# Side-chain substitutions in a nanobody against an SMI1 / KNR4 family protein

The target is an SMI1 / KNR4 family protein from Gimesia fumaroli.

Target sequence: MTPYYKSMQKSVTRLIEQLNQYQKDSSILEVKEEWLAEIENKYPRMPEDLKELYLTLGYGSIASSSYMIHIPTEPDEIYDEETAKGLEGILIVGDDFSGTCEAYNAKQGWLFGTIGSHGQFEEYGPEVPGLVHFLIDWFVEDK

Starting nanobody, numbered sequentially along the chain: QVQLVESGGGLVQPGRSLRLSCAASGYSISKKFVAWYRQAPGKQRELVASISRTIPAGYADSVKGRFTISRDNGKNTVYLQMNSLKPEDTAVYYCNVWGKDYWGQGTQVTVSS

The predicted pose of the binder on its target:
Amino acid sequence: MTPYYKSMQKSVTRLIEQLNQYQKDSSILEVKEEWLAEIENKYPRMPEDLKELYLTLGYGSIASSSYMIHIPTEPDEIYDEETAKGLEGILIVGDDFSGTCEAYNAKQGWLFGTIGSHGQFEEYGPEVPGLVHFLIDWFVEDK
Amino acid sequence: QVQLVESGGGLVQPGRSLRLSCAASGYSISKKFVAWYRQAPGKQRELVASISRTIPAGYADSVKGRFTISRDNGKNTVYLQMNSLKPEDTAVYYCNVWGKDYWGQGTQVTVSS
């Protein structure tokens, strides 16, 4: 059990290795296990790769503010009340500053997707199952 | 219409304290995810502290134990209490609601003997 629990998923390891080149241009705050546990009390079954990303990296701005990783954040902390009502159960986890945010539908199997400029959640396909995979595509292709 | 106004900066000696304020008008920042950033000349803006409803306040390692972020919803204001100030804390300090493009002019903090 202990050796298995210590293993990081290969996708998380790959992303962290890629992000190391941006450490000097990033501004990251630490995430503690109890913070994620409190979120998971309200939204059970948070993806393991997402938890590993937070506990290994943290949250904040990456690569001269080219991307912002959010701790899972409820919509009314970011959007107006009218927009937030249409996003119940959606947790924002990222922002590329283009008018869209990356998010999970935590009430519907933690399906990964985006919130567009009009405040509607749209799922990604299975090729981009989560924030870790999204960020691998984002930062590998931007090189 | 929407405006965030930072205040409370100044010139102080090392080891002293300052309290920064981020007052919002035309927009309620109660329950919002709010962060303080700072930017020194010739350097990128860095995240210093954040406050949300869901998790305890987060801090950059460089300020942990010295700075405290807090909020007064009755005054629509977020604060940054800065203790044990160091010359390395010299910067313009900005507050921002995450996911929003609402930035003020910032408030200058200069720590010098």
């Amino acid at each position: 059990m202990t050796p298995y629990y210590k293993s990081m998923q290969k996708s998380v390891t790959r992303l962290i290795e890629q992000l190391n080149q941006y450490q000097k241009d990033s501004s990251i705050l630490e995430v503690k296990e109890e913070w994620l546990a409190e979120i998971e009390n309200k939204y059970p079954r948070m993806p393991e790769d997402l938890k590993e990303l937070y506990l290994t990296l943290g949250y904040g701005s990456i690569a001269s503010s080219s991307y912002m990783i959010h701790i899972p954040t409820e919509p009314d902390e970011i959007y107006d009340e009218e927009t937030a009502k249409g996003l119940e159960g959606i947790l924002i986890v990222g922002d590329d500053f283009s008018g869209t945010c990356e998010a999970y539908n935590a009430k519907q199997g933690w399906l990964f997707g985006t919130i567009g400029s009009h405040g509607q959640f749209e799922e990604y396909g299975p090729e981009v199952p989560g924030l870790v995979h999204f960020l691998i595509d984002w930062f590998v292709e931007d090189k | 219409q929407v405006q965030l106004v930072e205040s409370g900066g100044g010139l102080v000696q090392p080891g002293r304290s300052l309290r920064l304020s981020c007052a919002a008008s035309g927009y309620s920042i109660s329950k919002k995810f709010v962060a303080w950033y700072r930017q020194a000349p010739g350097k990128q803006r860095e995240l210093v502290a954040s406050i949300s409803r869901t998790i305890p306040a987060g801090y950059a390692d460089s300020v942990k134990g010295r700075f405290t972020i807090s909020r007064d919803n009755g005054k629509n204001t977020v604060y940054l209490q800065m203790n044990s100030l160091k010359p390395e804390d010299t910067a313009v300090y900005y507050c921002n609601v995450w996911g929003k493009d609402y930035w003020g002019q910032g408030t200058q903090v200069t720590v010098s003997s």

All structures and binding changes here are computed predictions, not laboratory measurements.

## Leucine in place of Phe33 and Ala57

In the binder's CDR1 loop, Phe33 rests on target Ile71 and Thr73 and shares a backbone hydrogen bond with Glu77. Ala57, in CDR2, grazes target Trp35. Predicted engagement falls far below that of the starting design, which remains the incumbent. The variant has no reliable modelled placement, so contacts cannot explain the loss.

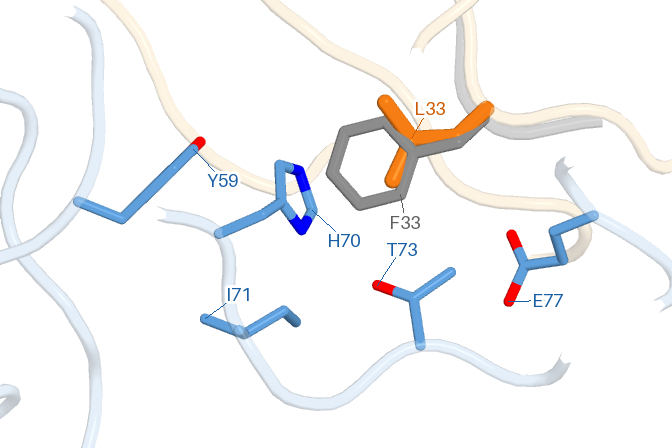
Leucine (orange) in place of Phe33 (gray), with target residues including Ile71, Thr73 and Glu77 (blue). Each close-up shows one of several predicted models, with close polar atoms joined by dashes; some don't hold up in repeat predictions, and the text doesn't count them.

## Serine in place of Thr54

Thr54, in CDR2, touches target Ile39 and hydrogen-bonds to Glu77. The variant is predicted to bind about as well as the incumbent, which stays. Serine keeps the hydrogen bond but loses Ile39, suggesting that threonine's methyl group contributes little.

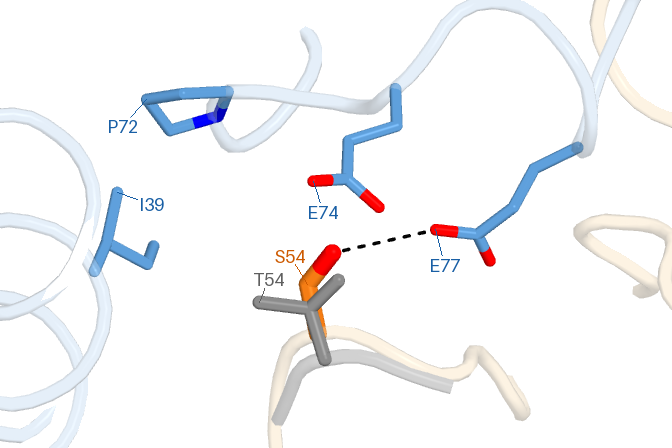
Serine in place of Thr54, with target Ile39 and Glu77.

## Leucine in place of Ile55

Ile55, in CDR2, lies against target Trp35 and Ile71. For predicted binding, the substitution is beneficial, and this variant becomes the incumbent. Leucine keeps both contacts and adds Ile39. Branching farther from the backbone probably fits this hydrophobic patch better.

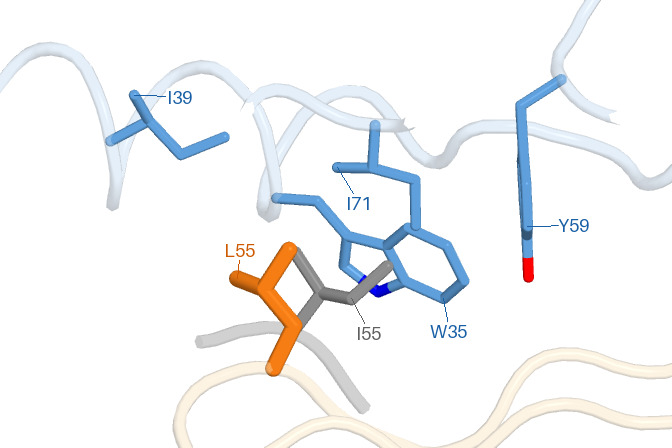
Leucine in place of Ile55, with target Trp35, Ile39 and Ile71.

## Tryptophan in place of Leu55, serine in place of Tyr59

Binder Leu55 covers that patch, while binder Tyr59 brushes target Leu29. Modelled engagement drops sharply, and the incumbent stands. Tryptophan adds target Glu38, but salt bridges to target Glu74 and Glu30 disappear as one to Glu77 forms. The large ring may shift the loop, though serine could share responsibility.

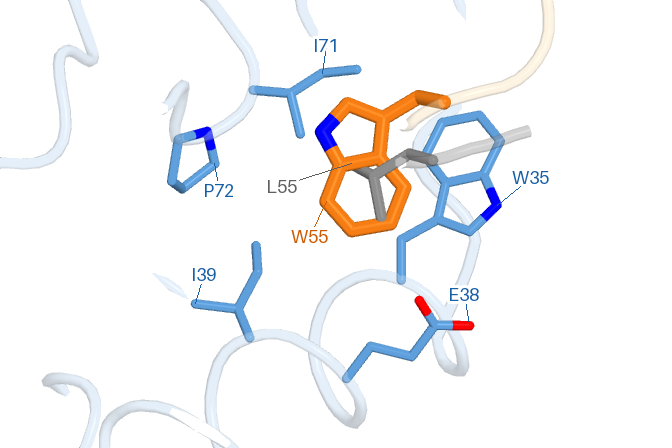
Tryptophan in place of Leu55, with target Trp35, Glu38, Ile39 and Ile71.

## Threonine in place of Gly58

Gly58, in CDR2, skims target Leu29, Trp35 and Tyr59. The variant is expected to bind far worse than the incumbent and is dropped. Threonine presses on target Trp35 and Tyr59, hydrogen-bonding to the latter, but binder Leu55 loses Ile39 and binder Lys64 loses its salt bridge. A side chain here may wedge the surfaces apart.

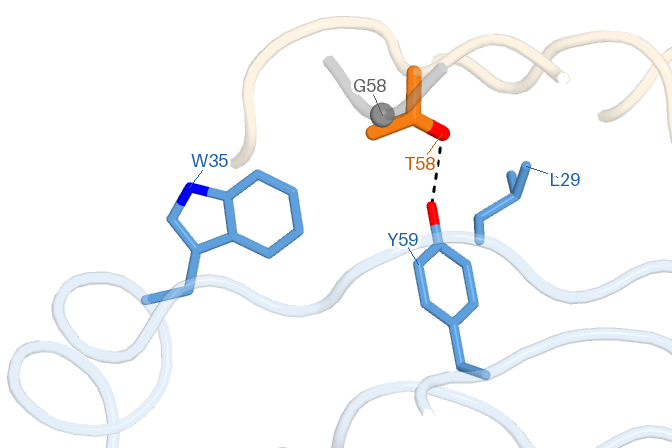
Threonine in place of Gly58, with target Leu29, Trp35 and Tyr59.

## Lysine in place of Arg53, leucine in place of Thr54

Arg53, in CDR2, forms salt bridges with target Glu74 and Asp76 and a backbone hydrogen bond to Glu77, which binder Thr54 now only grazes. The pair benefits predicted binding and is carried forward. Lysine preserves arginine's interactions, and both new residues lie against Glu74. Added packing with the charge pairing intact may explain the gain, but neither substitution is tested alone.

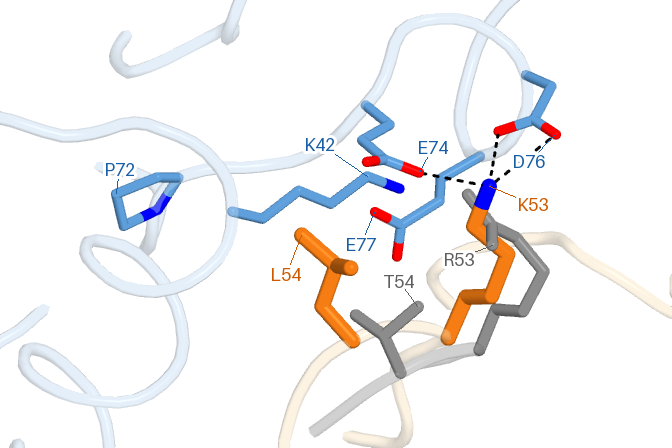
Lysine and leucine in place of Arg53 and Thr54, with target Glu74, Asp76 and Glu77.

## Isoleucine in place of Ser50, leucine in place of Lys100

Ser50, in CDR2, hydrogen-bonds to target Tyr59, and Lys100, in CDR3, brushes target Ile78. Computed engagement is greatly reduced, so the incumbent stays. Isoleucine meets target Leu29 and Tyr59 without the hydrogen bond, and leucine finds no steady partner. Hydrophobic bulk may be a poor exchange for serine's hydroxyl.

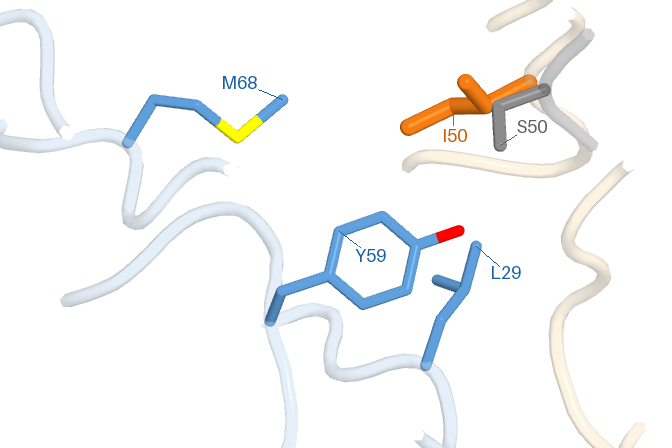
Isoleucine in place of Ser50, with target Leu29, Tyr59 and Met68.

## Arginine in place of Tyr27, isoleucine in place of Ala57

Tyr27, in CDR1, lightly touches target Ile78, as binder Ala57 does Trp35. The variant is predicted to bind far worse than the incumbent and is discarded. No dependable bound arrangement emerges, leaving the cause open.

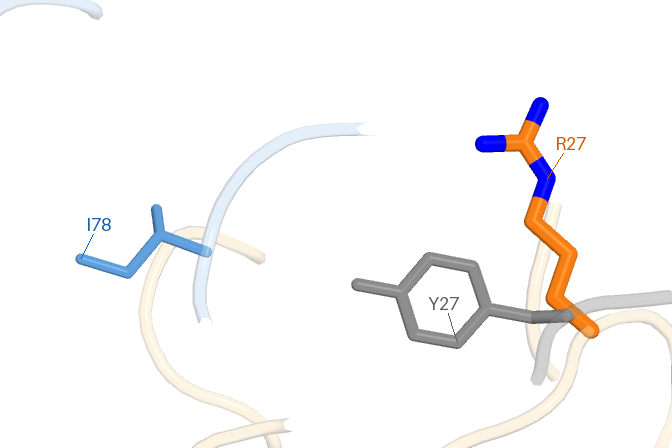
Arginine in place of Tyr27, with target Ile78.

## Glycine in place of Lys31

Lys31, in CDR1, scarcely reaches target Asp76 and Glu77. For modelled binding, the substitution is harmful and is not kept. Glycine is equally peripheral, but packing shifts elsewhere, with binder Phe33 losing target Thr73. Greater loop flexibility is a possible cause.

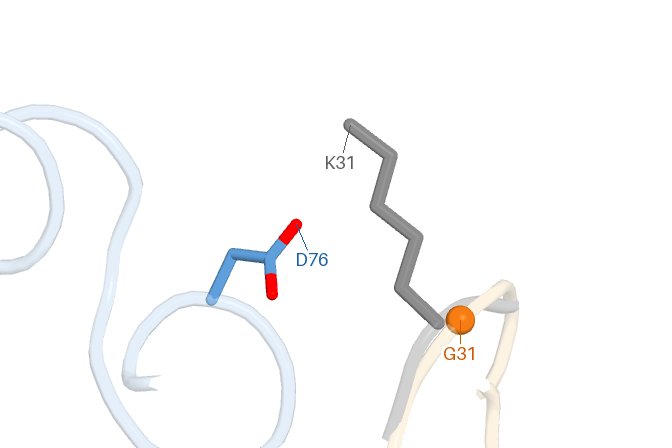
Glycine in place of Lys31, with target Asp76.

## Threonine in place of Ser52, valine in place of Trp98

Ser52, in CDR2, skims target Ile71 and Glu77, while Trp98, in CDR3, covers target Tyr59, Met68 and His70. Predicted engagement improves, making this variant the incumbent. Threonine gains target Thr73, valine retains Met68 and His70, and binder Phe33 trades Ile71 for His70. The loops may settle more comfortably, though the credit cannot be divided.

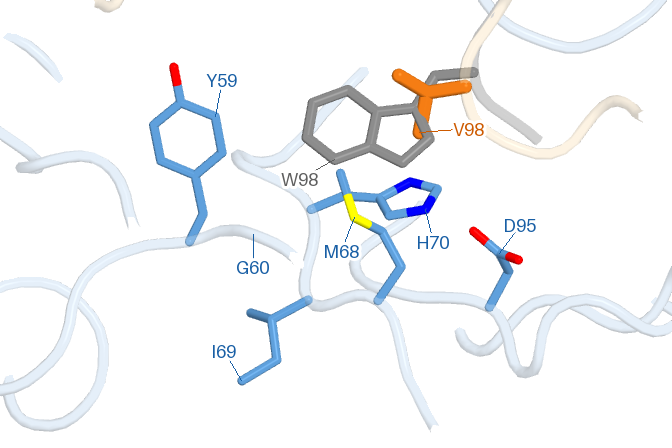
Valine in place of Trp98, with target Tyr59, Met68 and His70.

## Leucine in place of Ser50, threonine in place of Leu54

Binder Ser50 hydrogen-bonds to target Tyr59, and binder Leu54 rests on Glu74. The variant is expected to bind far worse than the incumbent, which stays. The new leucine contacts target Leu29 and Tyr59, while threonine has no lasting contact. Again, bulk at position 50 seems not to repay the lost hydrogen bond.

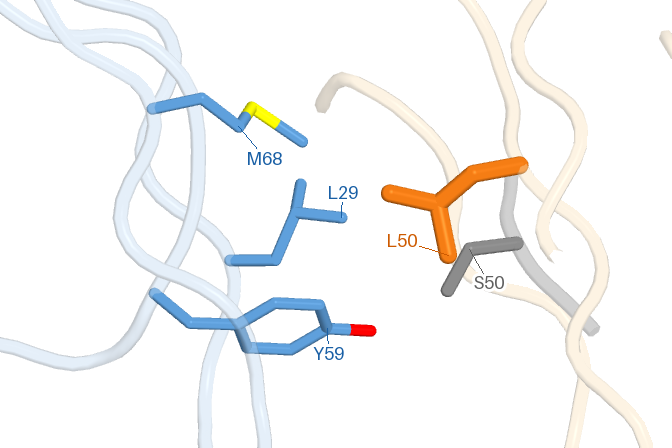
Leucine in place of Ser50, with target Leu29, Tyr59 and Met68.

## Glycine in place of Lys31, serine in place of Leu54

Binder Lys31 grazes target Asp76 and Glu77, and binder Leu54 contacts Glu74. For predicted binding, the pair is roughly neutral, and the incumbent stands. Glycine stays marginal and serine loses Glu74, but new contacts may compensate, including a hydrogen bond from binder Tyr27 to the backbone of target Ile78. Glycine's earlier cost apparently depends on context.

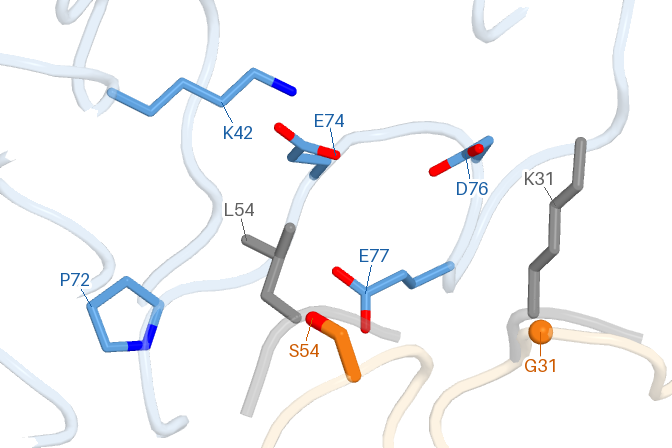
Glycine and serine in place of Lys31 and Leu54, with target Glu74, Asp76 and Glu77.

## Glycine in place of Ser50, asparagine in place of Leu55

Binder Ser50 bonds to target Tyr59, and binder Leu55 now spans Trp35, Glu38, Ile39 and Ile71. Computed engagement is reduced, and neither substitution is kept. Glycine loses the hydrogen bond, and polar asparagine holds only Trp35. Either loss could account for the decline.

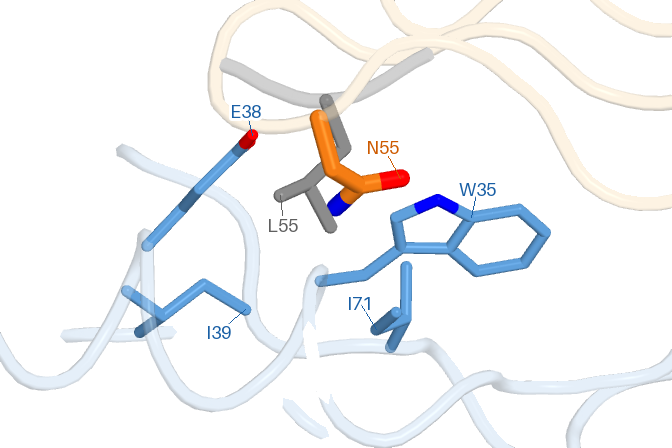
Asparagine in place of Leu55, with target Trp35, Glu38, Ile39 and Ile71.

## Asparagine in place of Lys53, isoleucine in place of Ala57

Binder Lys53 pairs with target Glu74 and Asp76, while binder Ala57 brushes Trp35. The variant is predicted to bind far worse than the incumbent and is dropped. Asparagine retains target Glu77 but neither salt bridge, and isoleucine makes no stable contact. The lost charge probably matters, although every variant enlarging Ala57 has also fared badly.

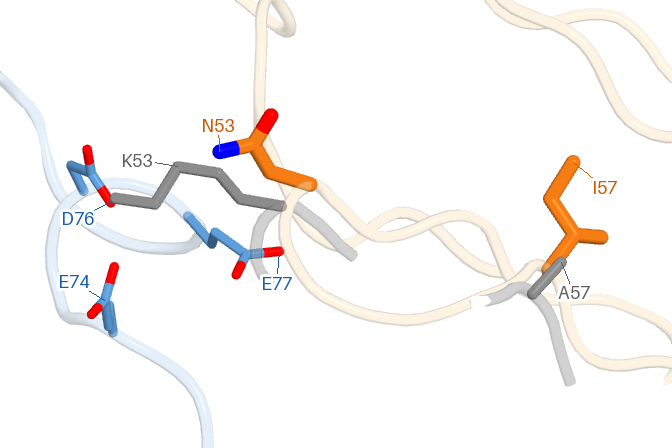
Asparagine and isoleucine in place of Lys53 and Ala57, with target Glu74, Asp76 and Glu77.

## Isoleucine in place of Leu54, arginine in place of Leu55

These binder leucines contact target Glu74 and the hydrophobic patch, respectively. For modelled binding, the pair is very harmful, and the incumbent stays. Isoleucine lacks a steady partner, and arginine keeps only Trp35, forming no salt bridge with nearby Glu38. A charged group likely suits this patch poorly.

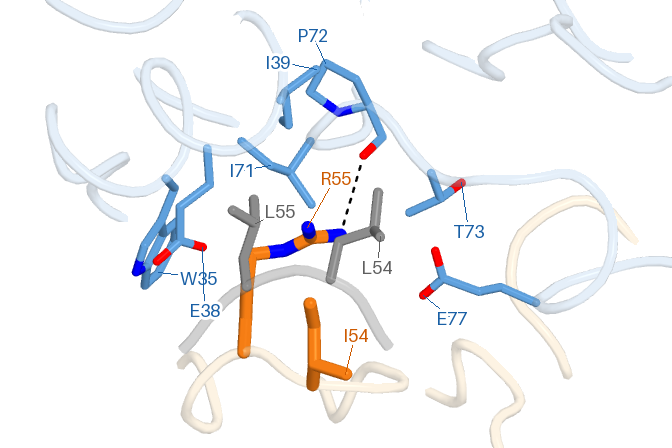
Isoleucine and arginine in place of Leu54 and Leu55, with target Trp35, Glu38, Ile39 and Ile71.

## Leucine in place of Gly58, phenylalanine in place of Tyr59

Both original binder residues graze target Leu29, and Gly58 also skims target Trp35 and Tyr59. Predicted engagement falls steeply, so the incumbent stands. Phenylalanine remains marginal, while leucine meets both target rings and binder Lys32, Thr52 and Leu55 each lose a contact. As with threonine, crowding at position 58 is plausible.

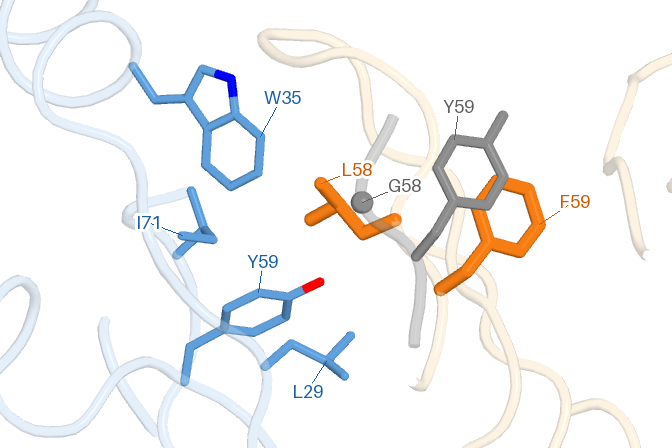
Leucine and phenylalanine in place of binder Gly58 and Tyr59, with target Leu29, Trp35 and Tyr59.

## Proline in place of Lys53

Binder Lys53 bridges target Glu74 and Asp76 and hydrogen-bonds through its backbone to Glu77. The variant is expected to bind far worse than the incumbent and is discarded. Proline retains only packing against Glu77, probably because it has neither a positive charge nor a backbone amide hydrogen.

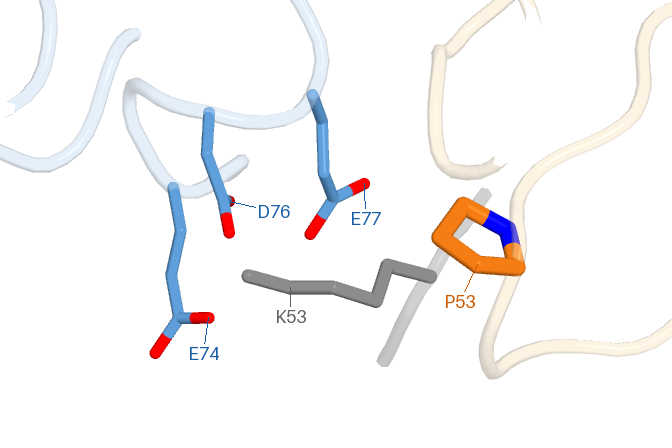
Proline in place of Lys53, with target Glu74, Asp76 and Glu77.

## Lysine in place of Leu55, valine in place of Tyr59

Binder Leu55 occupies the hydrophobic patch, and binder Tyr59 brushes target Leu29. For predicted binding, the pair is severely harmful and is not kept. The variant cannot be placed confidently, so a mismatch between charge and patch remains conjecture.

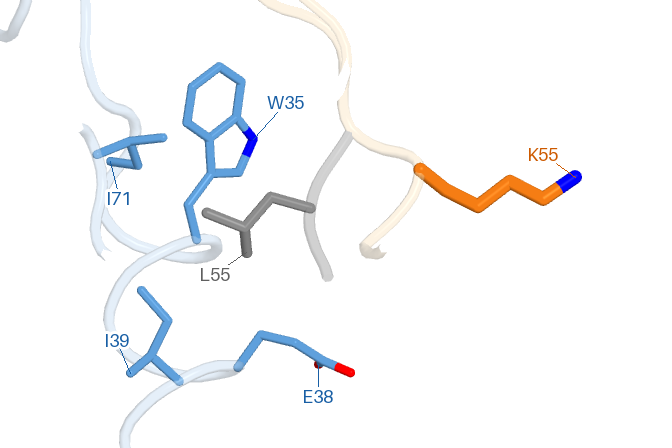
Lysine in place of Leu55, laid onto the incumbent's pose, with target Trp35, Glu38, Ile39 and Ile71.

## What the target wants from a binder

The best design carries Thr52, Lys53, Leu54, Leu55 and Val98, and is predicted to bind far better than the starting nanobody.

Final sequence: QVQLVESGGGLVQPGRSLRLSCAASGYSISKKFVAWYRQAPGKQRELVASITKLLPAGYADSVKGRFTISRDNGKNTVYLQMNSLKPEDTAVYYCNVVGKDYWGQGTQVTVSS

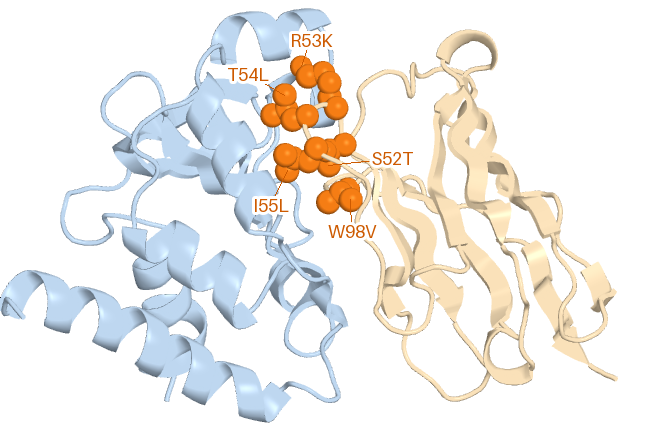
The final complex, with the target pale blue, the binder pale orange and the changed side chains as orange spheres.

The predictions favor a positive side chain at binder position 53, facing target Glu74 and Asp76, and leucine at 55, against Trp35, Ile39 and Ile71. Binder Lys32 and Phe33 hydrogen-bond to the target backbone around Glu77, while framework Leu47 and Lys64 engage target Ser27, Leu29 and Glu30.

They also favor glycine at binder position 58 and, judging only from paired substitutions, a small hydroxyl at 50, alanine at 57, and compact threonine and valine at 52 and 98. Position 54 appears more tolerant. The changes to avoid are removing the charge at 53, putting polar, charged or oversized residues at 55, and adding bulk at 50, 57 or 58, even where that bulk makes new contacts.